# Mutating a helical minibinder against a Burkholderiales PIN domain

The target was a PIN domain-containing protein from Burkholderiales, possibly one domain of it: MMKVVVDTSVWIDHFRRANPSLLALLELDVVLAHPMILGELRCGTLPEPRTTALSTLEDLELSAPVDVDEVIGLIEGQRIFGKGCGLVDIALLMSTLKTPGACLWATDRRLAALARRLGIAHAETPARPHAPLDKAFSAACPTA

The starting binder had 73 residues: MSDLDKELIDELKEQDDVDWRGLAIIVSDKLRRIKKKEGKGSEAYKKQKELFDRLIDIVEKEYKEEKKKEAKQ

A model of the two together, with the target as the first chain:
């Protein structure tokens, strides 16, 4: 079954200005959360009512857990050290790689490029595709 | 399917400052709660899904227009 891990910036934009593609993915129960993303969202400013935003996040299935050693291994193994990419970003990459059938939806250009290089980038699909759903999801996340 | 829900949406479209984003998130959350409690095959889910689908249409149009304005200035 195809799944989508959603980056913090996508969640923040969604709670400010509802993203119709994300609403559709949520209805299909294919959205995964990562505990670090949930933590970042709770530390930040969520729109009012905060309880509705938290309720949306509360029911999500979690992507595969990662520890710091796995994140460090990805950084060194893929040579993605330097300025720009945050620890949470790399944890999302690793968590997505470890989660069977999962893709990563990110808007940051560097993170999205890394996801594409690793073969796990999510291509945004229409909120209600005209083609059969399985074909639309195959195109958005062809392999994981 | 609910006449009241349809009438409410139509009435809200006549207003300039409707928080479609907030409403869509609330309806999405309720739809997911109904699915969890009663299942995707329930009449309650099917009715809420119709409302959700109408709101998605509105939000999608608004989202595209906002992205165009941000790109142009």
């Amino acid at each position: 079954m195809m799944k989508v891990v959603v980056d913090t910036s996508v969640w923040i934009d969604h709670f400010r200005r509802a993203n119709p593609s994300l609403l559709a993915l949520l209805e299909l129960d294919v959205v995964l959360a990562h505990p670090m993303i949930l933590g970042e969202l709770r530390c930040g400013t969520l729109p009012e009512p905060r309880t509705t935003a938290l309720s949306t996040l509360e029911d999500l299935e979690l992507s595969a857990p990662v520890d710091v050693d796995e994140v460090i291994g990805l950084i060194e193994g893929q040579r993605i050290f330097g300025k720009g990419c945050g620890l949470v970003d790399i944890a999302l990459l690793m968590s997505t790689l470890k989660t069977p059938g999962a893709c990563l939806w990110a808007t940051d250009r560097r993170l999205a490029a890394l996801a594409r290089r690793l073969g796990i980038a999510h291509a945004e699909t229409p909120a209600r595709p005209h083609a059969p759903l399985d074909k639309a999801f195959s195109a958005a996340c062809p392999t994981a | 399917m609910s006449d009241l829900d349809k009438e409410l949406i139509d009435e809200l479209k006549e207003q300039d400052d409707v928080d479609w984003r907030g409403l869509a998130i609330i309806v999405s959350d309720k739809l997911r709660r109904i699915k969890k409690k009663e299942g995707k095959g329930s009449e309650a889910y099917k009715k809420q899904k119709e409302l959700f689908d109408r709101l998605i249409d509105i939000v999608e149009k608004e989202y595209k227009e906002e992205k165009k304005k941000e790109a142009k200035q």

The site centered on a nonpolar patch formed by target Phe15, Ala18, Pro20, Leu23 and Leu26. Around it lay the target's basic Arg17 and Arg128, acidic Glu27 and Asp29, and polar Thr52, Ser55 and Thr56. The binder covered this surface with helices 2 and 3.

All structures and effects on binding here were computed, and none was tested experimentally. Each mutant was built on and compared with the incumbent, the best design up to that point.

## Helix 3 and the charged rim

The first mutant had isoleucine in place of Asp53 and alanine in place of Glu70, and in the model it appeared to impair binding severely. On helix 3, Asp53 had only grazed target Arg128, while Glu70 had formed a salt bridge with target Arg17. Alanine cannot keep that bridge, but the mutant could not be placed reliably on the target, so the cause stayed uncertain.

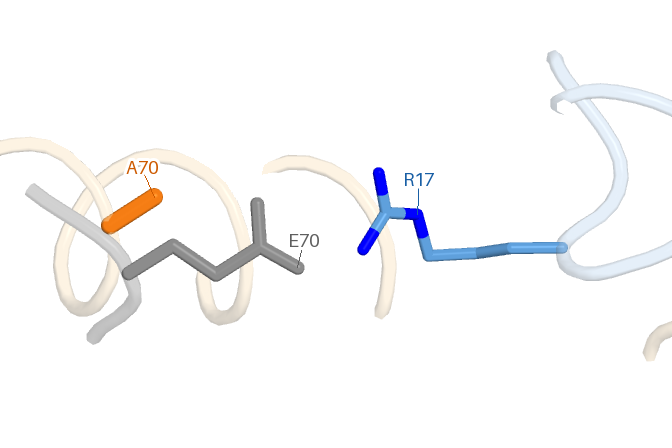
Alanine in place of Glu70 near target Arg17, overlaid on the earlier pose, with the old side chain gray, the new one orange and the target residue blue. Each close-up shows one of several predicted models, with close polar atoms joined by dashes; the text counts only contacts that most of the models share.

The predicted effect of phenylalanine in place of Asp53 and glycine in place of Glu60 was a large reduction in binding. Glu60 had rested against target Pro20, and no dependable complex emerged for the mutant. Glycine removes that side chain and tends to destabilize helices, while phenylalanine removes a negative charge near target Arg128. Either could have mattered.

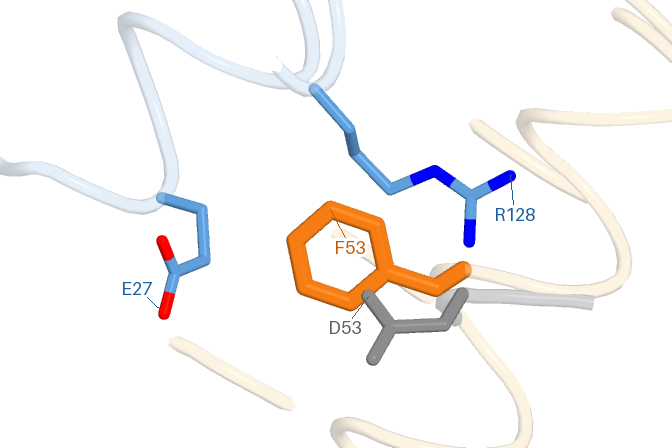
Phenylalanine in place of Asp53, overlaid on the earlier pose, with target Glu27 and Arg128.

A mutant with glutamine in place of binder Asp29 and methionine in place of Ile56 was classed as neutral for predicted affinity, and was not kept. On helix 2, Gln29 lay against target Ser55 without the aspartate's hydrogen bond. On helix 3, Met56 retained the contact with target Leu23 and also reached Pro20, but binder Val59 lost target Ala18. The gains and losses may have canceled.

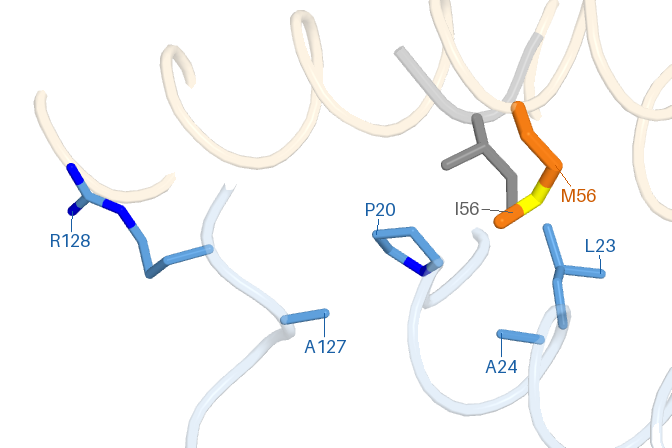
Methionine in place of Ile56, with target Pro20, Leu23, Ala24, Ala127 and Arg128.

Putting isoleucine in place of Phe52 and glutamine in place of Glu70 greatly loosened the incumbent's modeled grip. The Phe52 ring had lain against target Leu23 and Glu27, and the mutant had no clear binding position. A smaller, branched side chain may have covered that surface poorly, although the charge facing target Arg17 was removed too.

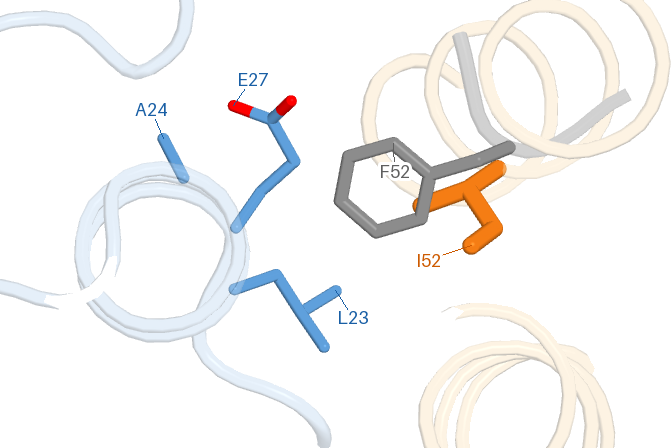
Isoleucine in place of Phe52, overlaid on the earlier pose, with target Leu23, Ala24 and Glu27.

When glutamates were introduced in place of Lys35 and Lys49, predicted binding declined sharply. Lys35 on helix 2 had formed a salt bridge with target Asp29 and a hydrogen bond to the backbone of target Glu27, the residue that Lys49 touched from helix 3. The mutant's placement was uncertain, plausibly because its new acids were repelled by this acidic edge.

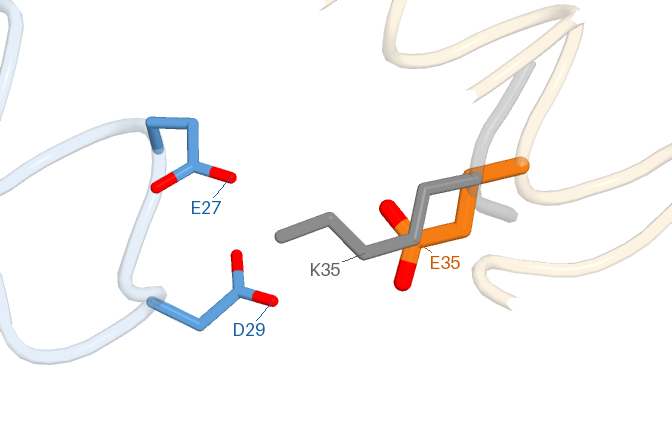
Glutamate in place of Lys35, overlaid on the earlier pose, with target Glu27 and Asp29.

Leucine in place of Phe52 and asparagine in place of Glu70 were modeled next, and appeared to impair binding. The setback was milder than with isoleucine and glutamine, but again there was no trustworthy complex. Both mutants gave up the ring over target Leu23 along with the bridge to target Arg17, so those costs could not be separated.

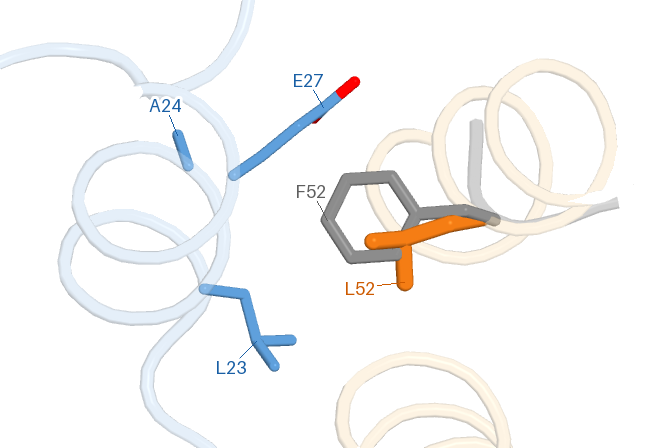
Leucine in place of Phe52, with target Leu23, Ala24 and Glu27.

## Helix 2 and the nonpolar patch

The computed effect of arginine in place of Ile26 and methionine in place of Ile56 was a large improvement in binding, and this mutant became the incumbent. Arg26 on helix 2 only brushed target Thr52, as isoleucine had. Met56 again spanned target Leu23 and Pro20, while binder Val59 lost target Ala18 and binder Arg21 came near the like charge of target Arg17.

Flexible methionine plausibly suited the nonpolar patch, yet it had brought no net gain alongside Gln29. Either Gln29 had masked its benefit or Arg26 contributed in a way the contacts did not reveal.

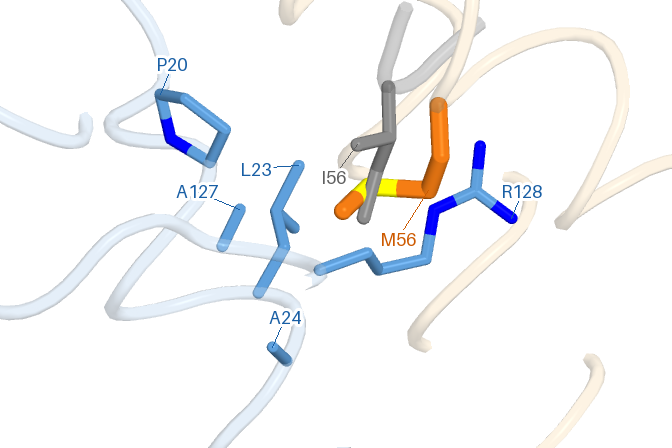
Methionine in place of Ile56, among target Pro20, Leu23, Ala24, Ala127 and Arg128.

The mutant with aspartate in place of Ser28 and phenylalanine in place of Lys49 was predicted to be strongly affinity-reducing. Ser28 had sat at the fringe of target Leu23 and Leu26, and Lys49 against target Glu27. The new contacts could not be established, but burying a carboxylate beside leucines and removing a positive charge beside an acid were both plausible costs.

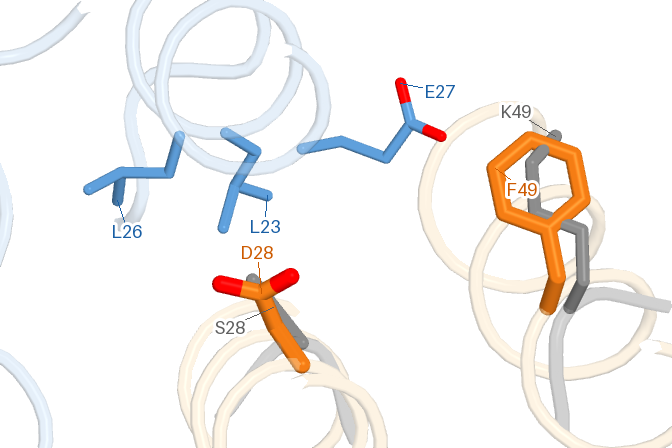
Phenylalanine in place of Lys49 and aspartate in place of Ser28, overlaid on the earlier pose, with target Leu23, Leu26 and Glu27.

Giving the incumbent isoleucine in place of Arg21 and arginine in place of Glu66 loosened its predicted grip considerably. Ile21 still touched target Arg17 and Ala18 and removed a like-charge pairing, but the hydrogen bond to the Ala18 backbone disappeared. On helix 3, Arg66 turned a salt bridge with target Arg17 into a likely repulsion. A hydrogen bond gained between binder Asp29 and target Ser55 apparently did not compensate.

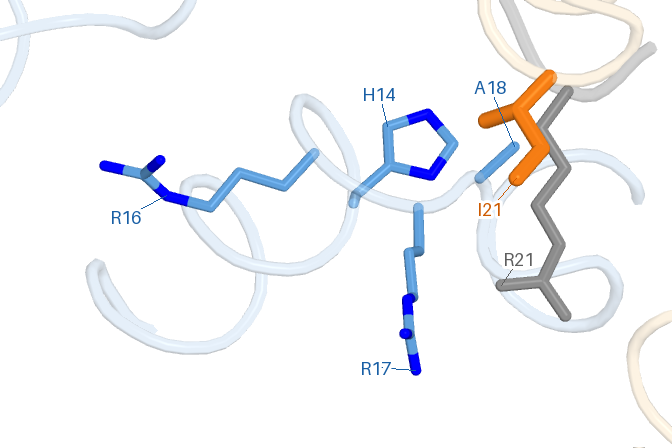
Isoleucine in place of Arg21, with target His14, Arg16, Arg17 and Ala18.

When lysine in place of Arg26 and leucine in place of Asp53 were introduced, computed binding fell steeply. The contacts did not explain it: position 26 still skimmed target Thr52, and position 53 had no lasting partner before or after. Every mutant with a hydrophobic residue at 53 fared badly, hinting at a preference for polarity, though each carried another mutation.

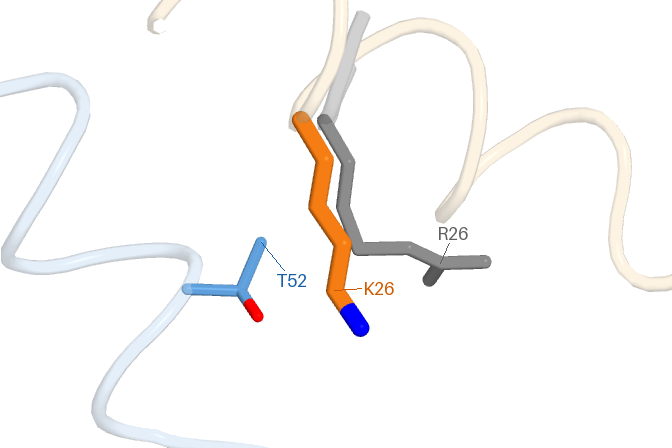
Lysine in place of Arg26, beside target Thr52.

Serine in place of Arg21 was modeled with asparagine in place of binder Asp29, and the pair appeared to enhance binding, making this the new incumbent. Ser21 kept the contacts with target Arg17 and Ala18, including the hydrogen bond to the Ala18 backbone, without holding a positive charge beside Arg17. Isoleucine had also removed that charge but had lost the bond.

In the previous incumbent, binder Asp29 had hydrogen-bonded to both the side chain and backbone of target Thr56. Asn29 kept the side-chain bond, moved the backbone bond to target Thr52 and touched Ser55, while binder Val59 regained target Ala18. An amide can both donate and accept hydrogen bonds, which may have suited this polar stretch, but neither mutation was tried alone.

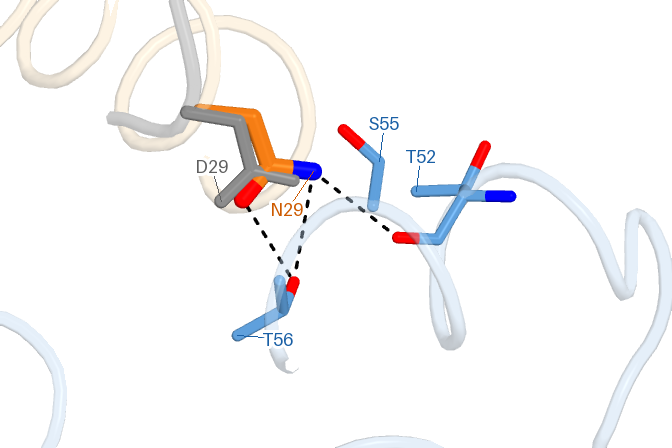
Asparagine in place of binder Asp29, with target Thr52, Ser55 and Thr56.

Judged against that incumbent, histidine in place of Asn29 and leucine in place of Val59 reduced predicted binding. His29 still lay against target Ser55 and Thr56, but exchanged the hydrogen bonds to Thr52 and Thr56 for one to target Asp59. Binder Leu59 kept target Ala18 and lost Pro20.

Binder Arg32 also shifted from the backbone of target Thr56 to that of Leu26 and gained a salt bridge with target Asp29. Binder Ile25 lost target Thr52, and binder Asp53 lost its bridge to target Arg128. The bulkier pair may have nudged the helices out of their earlier fit.

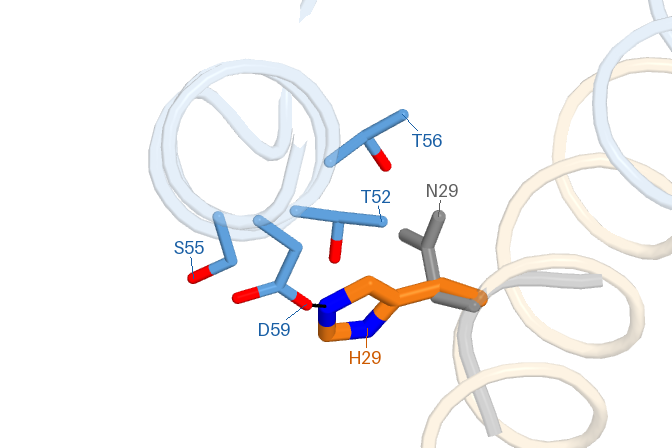
Histidine in place of Asn29, with target Thr52, Ser55, Thr56 and Asp59.

## Helix 1 and the periphery

The mutant with alanine in place of Lys64 and asparagine in place of Lys72 was computed to be affinity-neutral. Neither helix 3 position engaged the target consistently before or after, and the incumbent stayed.

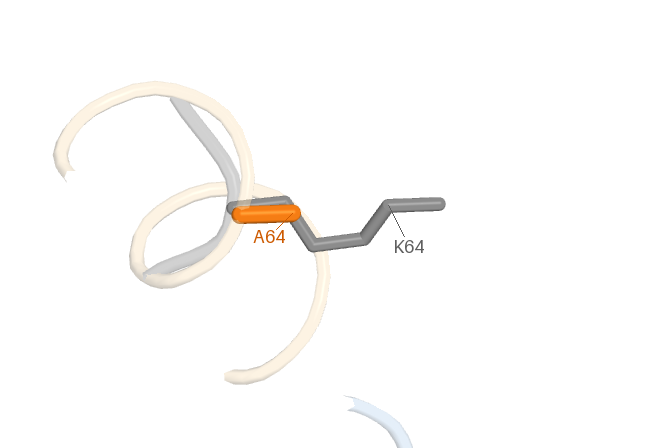
Alanine in place of Lys64, with no target residue close enough to draw.

Putting lysine in place of Glu14 and glutamate in place of Gln15 left the modeled grip essentially unchanged. These positions, in helix 1 and the following loop, had no persistent target contact in either design.

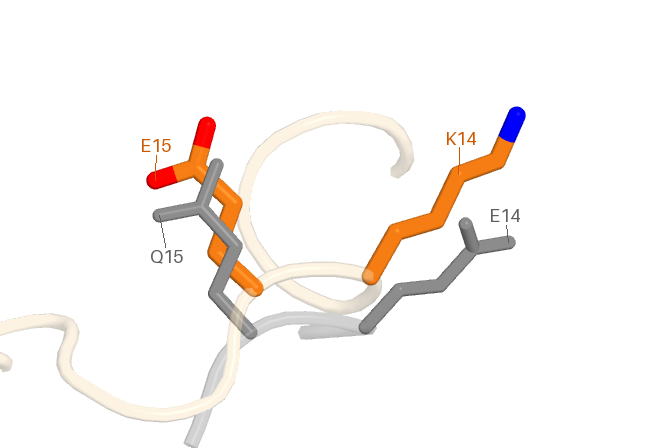
Lysine in place of Glu14 and glutamate in place of Gln15, with no target residue nearby.

When lysine in place of Glu14 was combined with asparagine in place of Lys72, predicted binding held steady. Both positions still lacked a stable partner on the target, probably explaining why their charges mattered little.

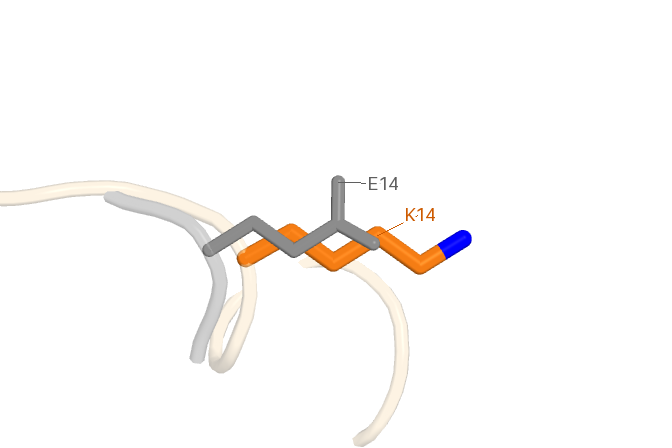
Lysine in place of Glu14, with no target residue in drawing range.

Asparagine in place of Asp3 and glutamate in place of Gln15 appeared to leave modeled binding about the same. Neither the helix 1 position nor the loop position held the target, before or after. None of these peripheral mutations was carried forward.

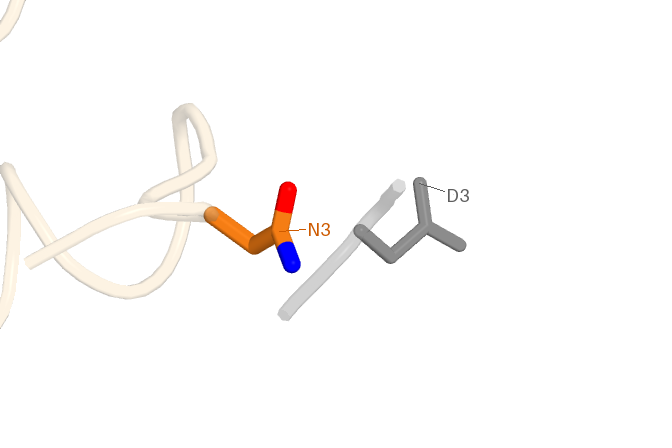
Asparagine in place of Asp3, with the old binder overlaid on the new pose and no target residue nearby.

## The acids facing target Arg128 and Arg17

The predicted effect of glutamates in place of Asp53 and Asp57 was neutral, and the incumbent stayed. Both aspartates had formed salt bridges with target Arg128, and Asp53 also had a backbone hydrogen bond with it. Neither glutamate kept a steady contact, while binder Lys49 gained a bridge to target Glu27. That gain may have offset the losses, or the bridges to Arg128, in a target loop, may have been worth little.

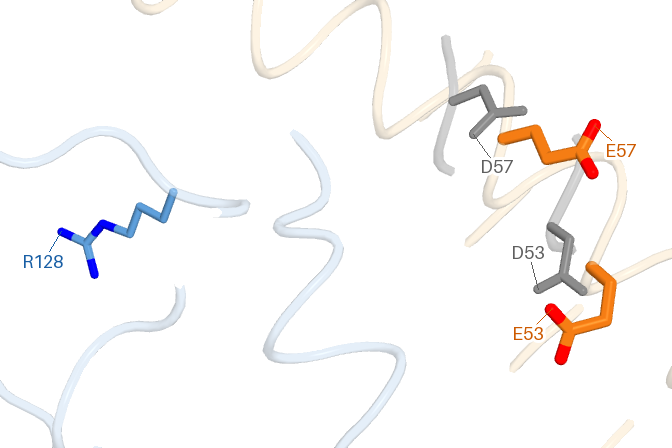
Glutamates in place of Asp53 and Asp57, with target Arg128.

A mutant with glutamate in place of Lys30 and aspartate in place of Glu66 was classed as neutral for predicted affinity, and was not adopted. Position 30 on helix 2 had no regular target contact either way. The shorter Asp66 preserved the packing and salt bridge with target Arg17, suggesting that charge mattered more than length. Binder Asp53 lost its bridge to target Arg128 at no evident cost.

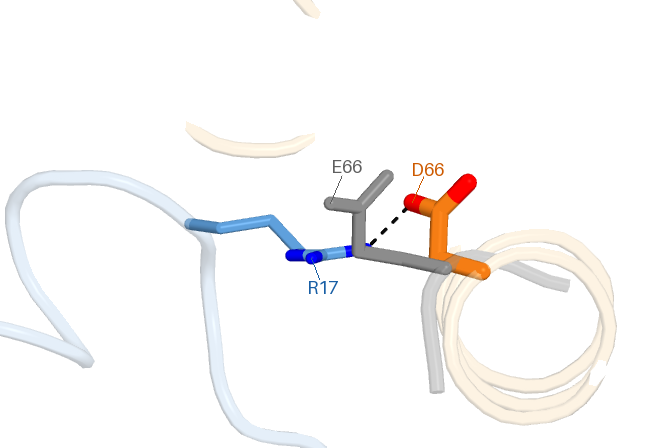
Aspartate in place of Glu66, with target Arg17.

## The whole interface

The best design carried serine in place of Arg21, arginine in place of Ile26, asparagine in place of Asp29 and methionine in place of Ile56. It was predicted to bind far better than the starting design, with a confidently modeled interface.

Its sequence was: MSDLDKELIDELKEQDDVDWSGLAIRVSNKLRRIKKKEGKGSEAYKKQKELFDRLMDIVEKEYKEEKKKEAKQ

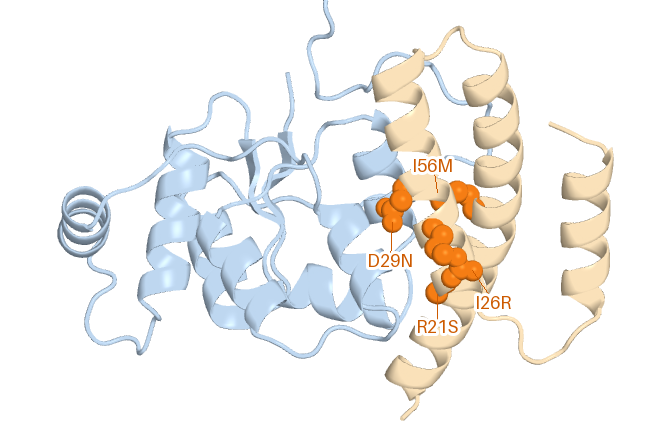
The final complex, with the target pale blue, the binder pale orange and the side chains that differ from the start as orange spheres.

The predictions favored a nonpolar center, with binder Ile25 against target His14, Phe15 and Ala18, aromatic Phe52 against target Leu23, flexible Met56 across target Pro20, Leu23 and Ala24, and compact Val59 against target Ala18 and Pro20. Beside it they favored small, neutral hydrogen-bonding residues, Ser21 at the backbone of target Ala18 and Asn29 at target Thr52 and Thr56. Binder Arg26 ended up against target Thr52, though its contribution remained unclear.

At the rim they favored complementary charges: lysines at binder positions 35 and 49 facing target Asp29 and Glu27, and an acid of either length at 66 facing target Arg17. The bridges from 53 and 57 to target Arg128 looked replaceable, and the peripheral positions tried were tolerant.

The changes to avoid, by these predictions, were like charges across the rim, an acid at binder position 28, hydrophobic residues at 21 or 53, glycine at 60, bulkier residues at 29 and 59 together, and loss of the ring at 52. Mutants lacking Glu70 also fared poorly, although it made no steady contact in the final complex. Because mutations always came in pairs, each of these preferences remained an inference.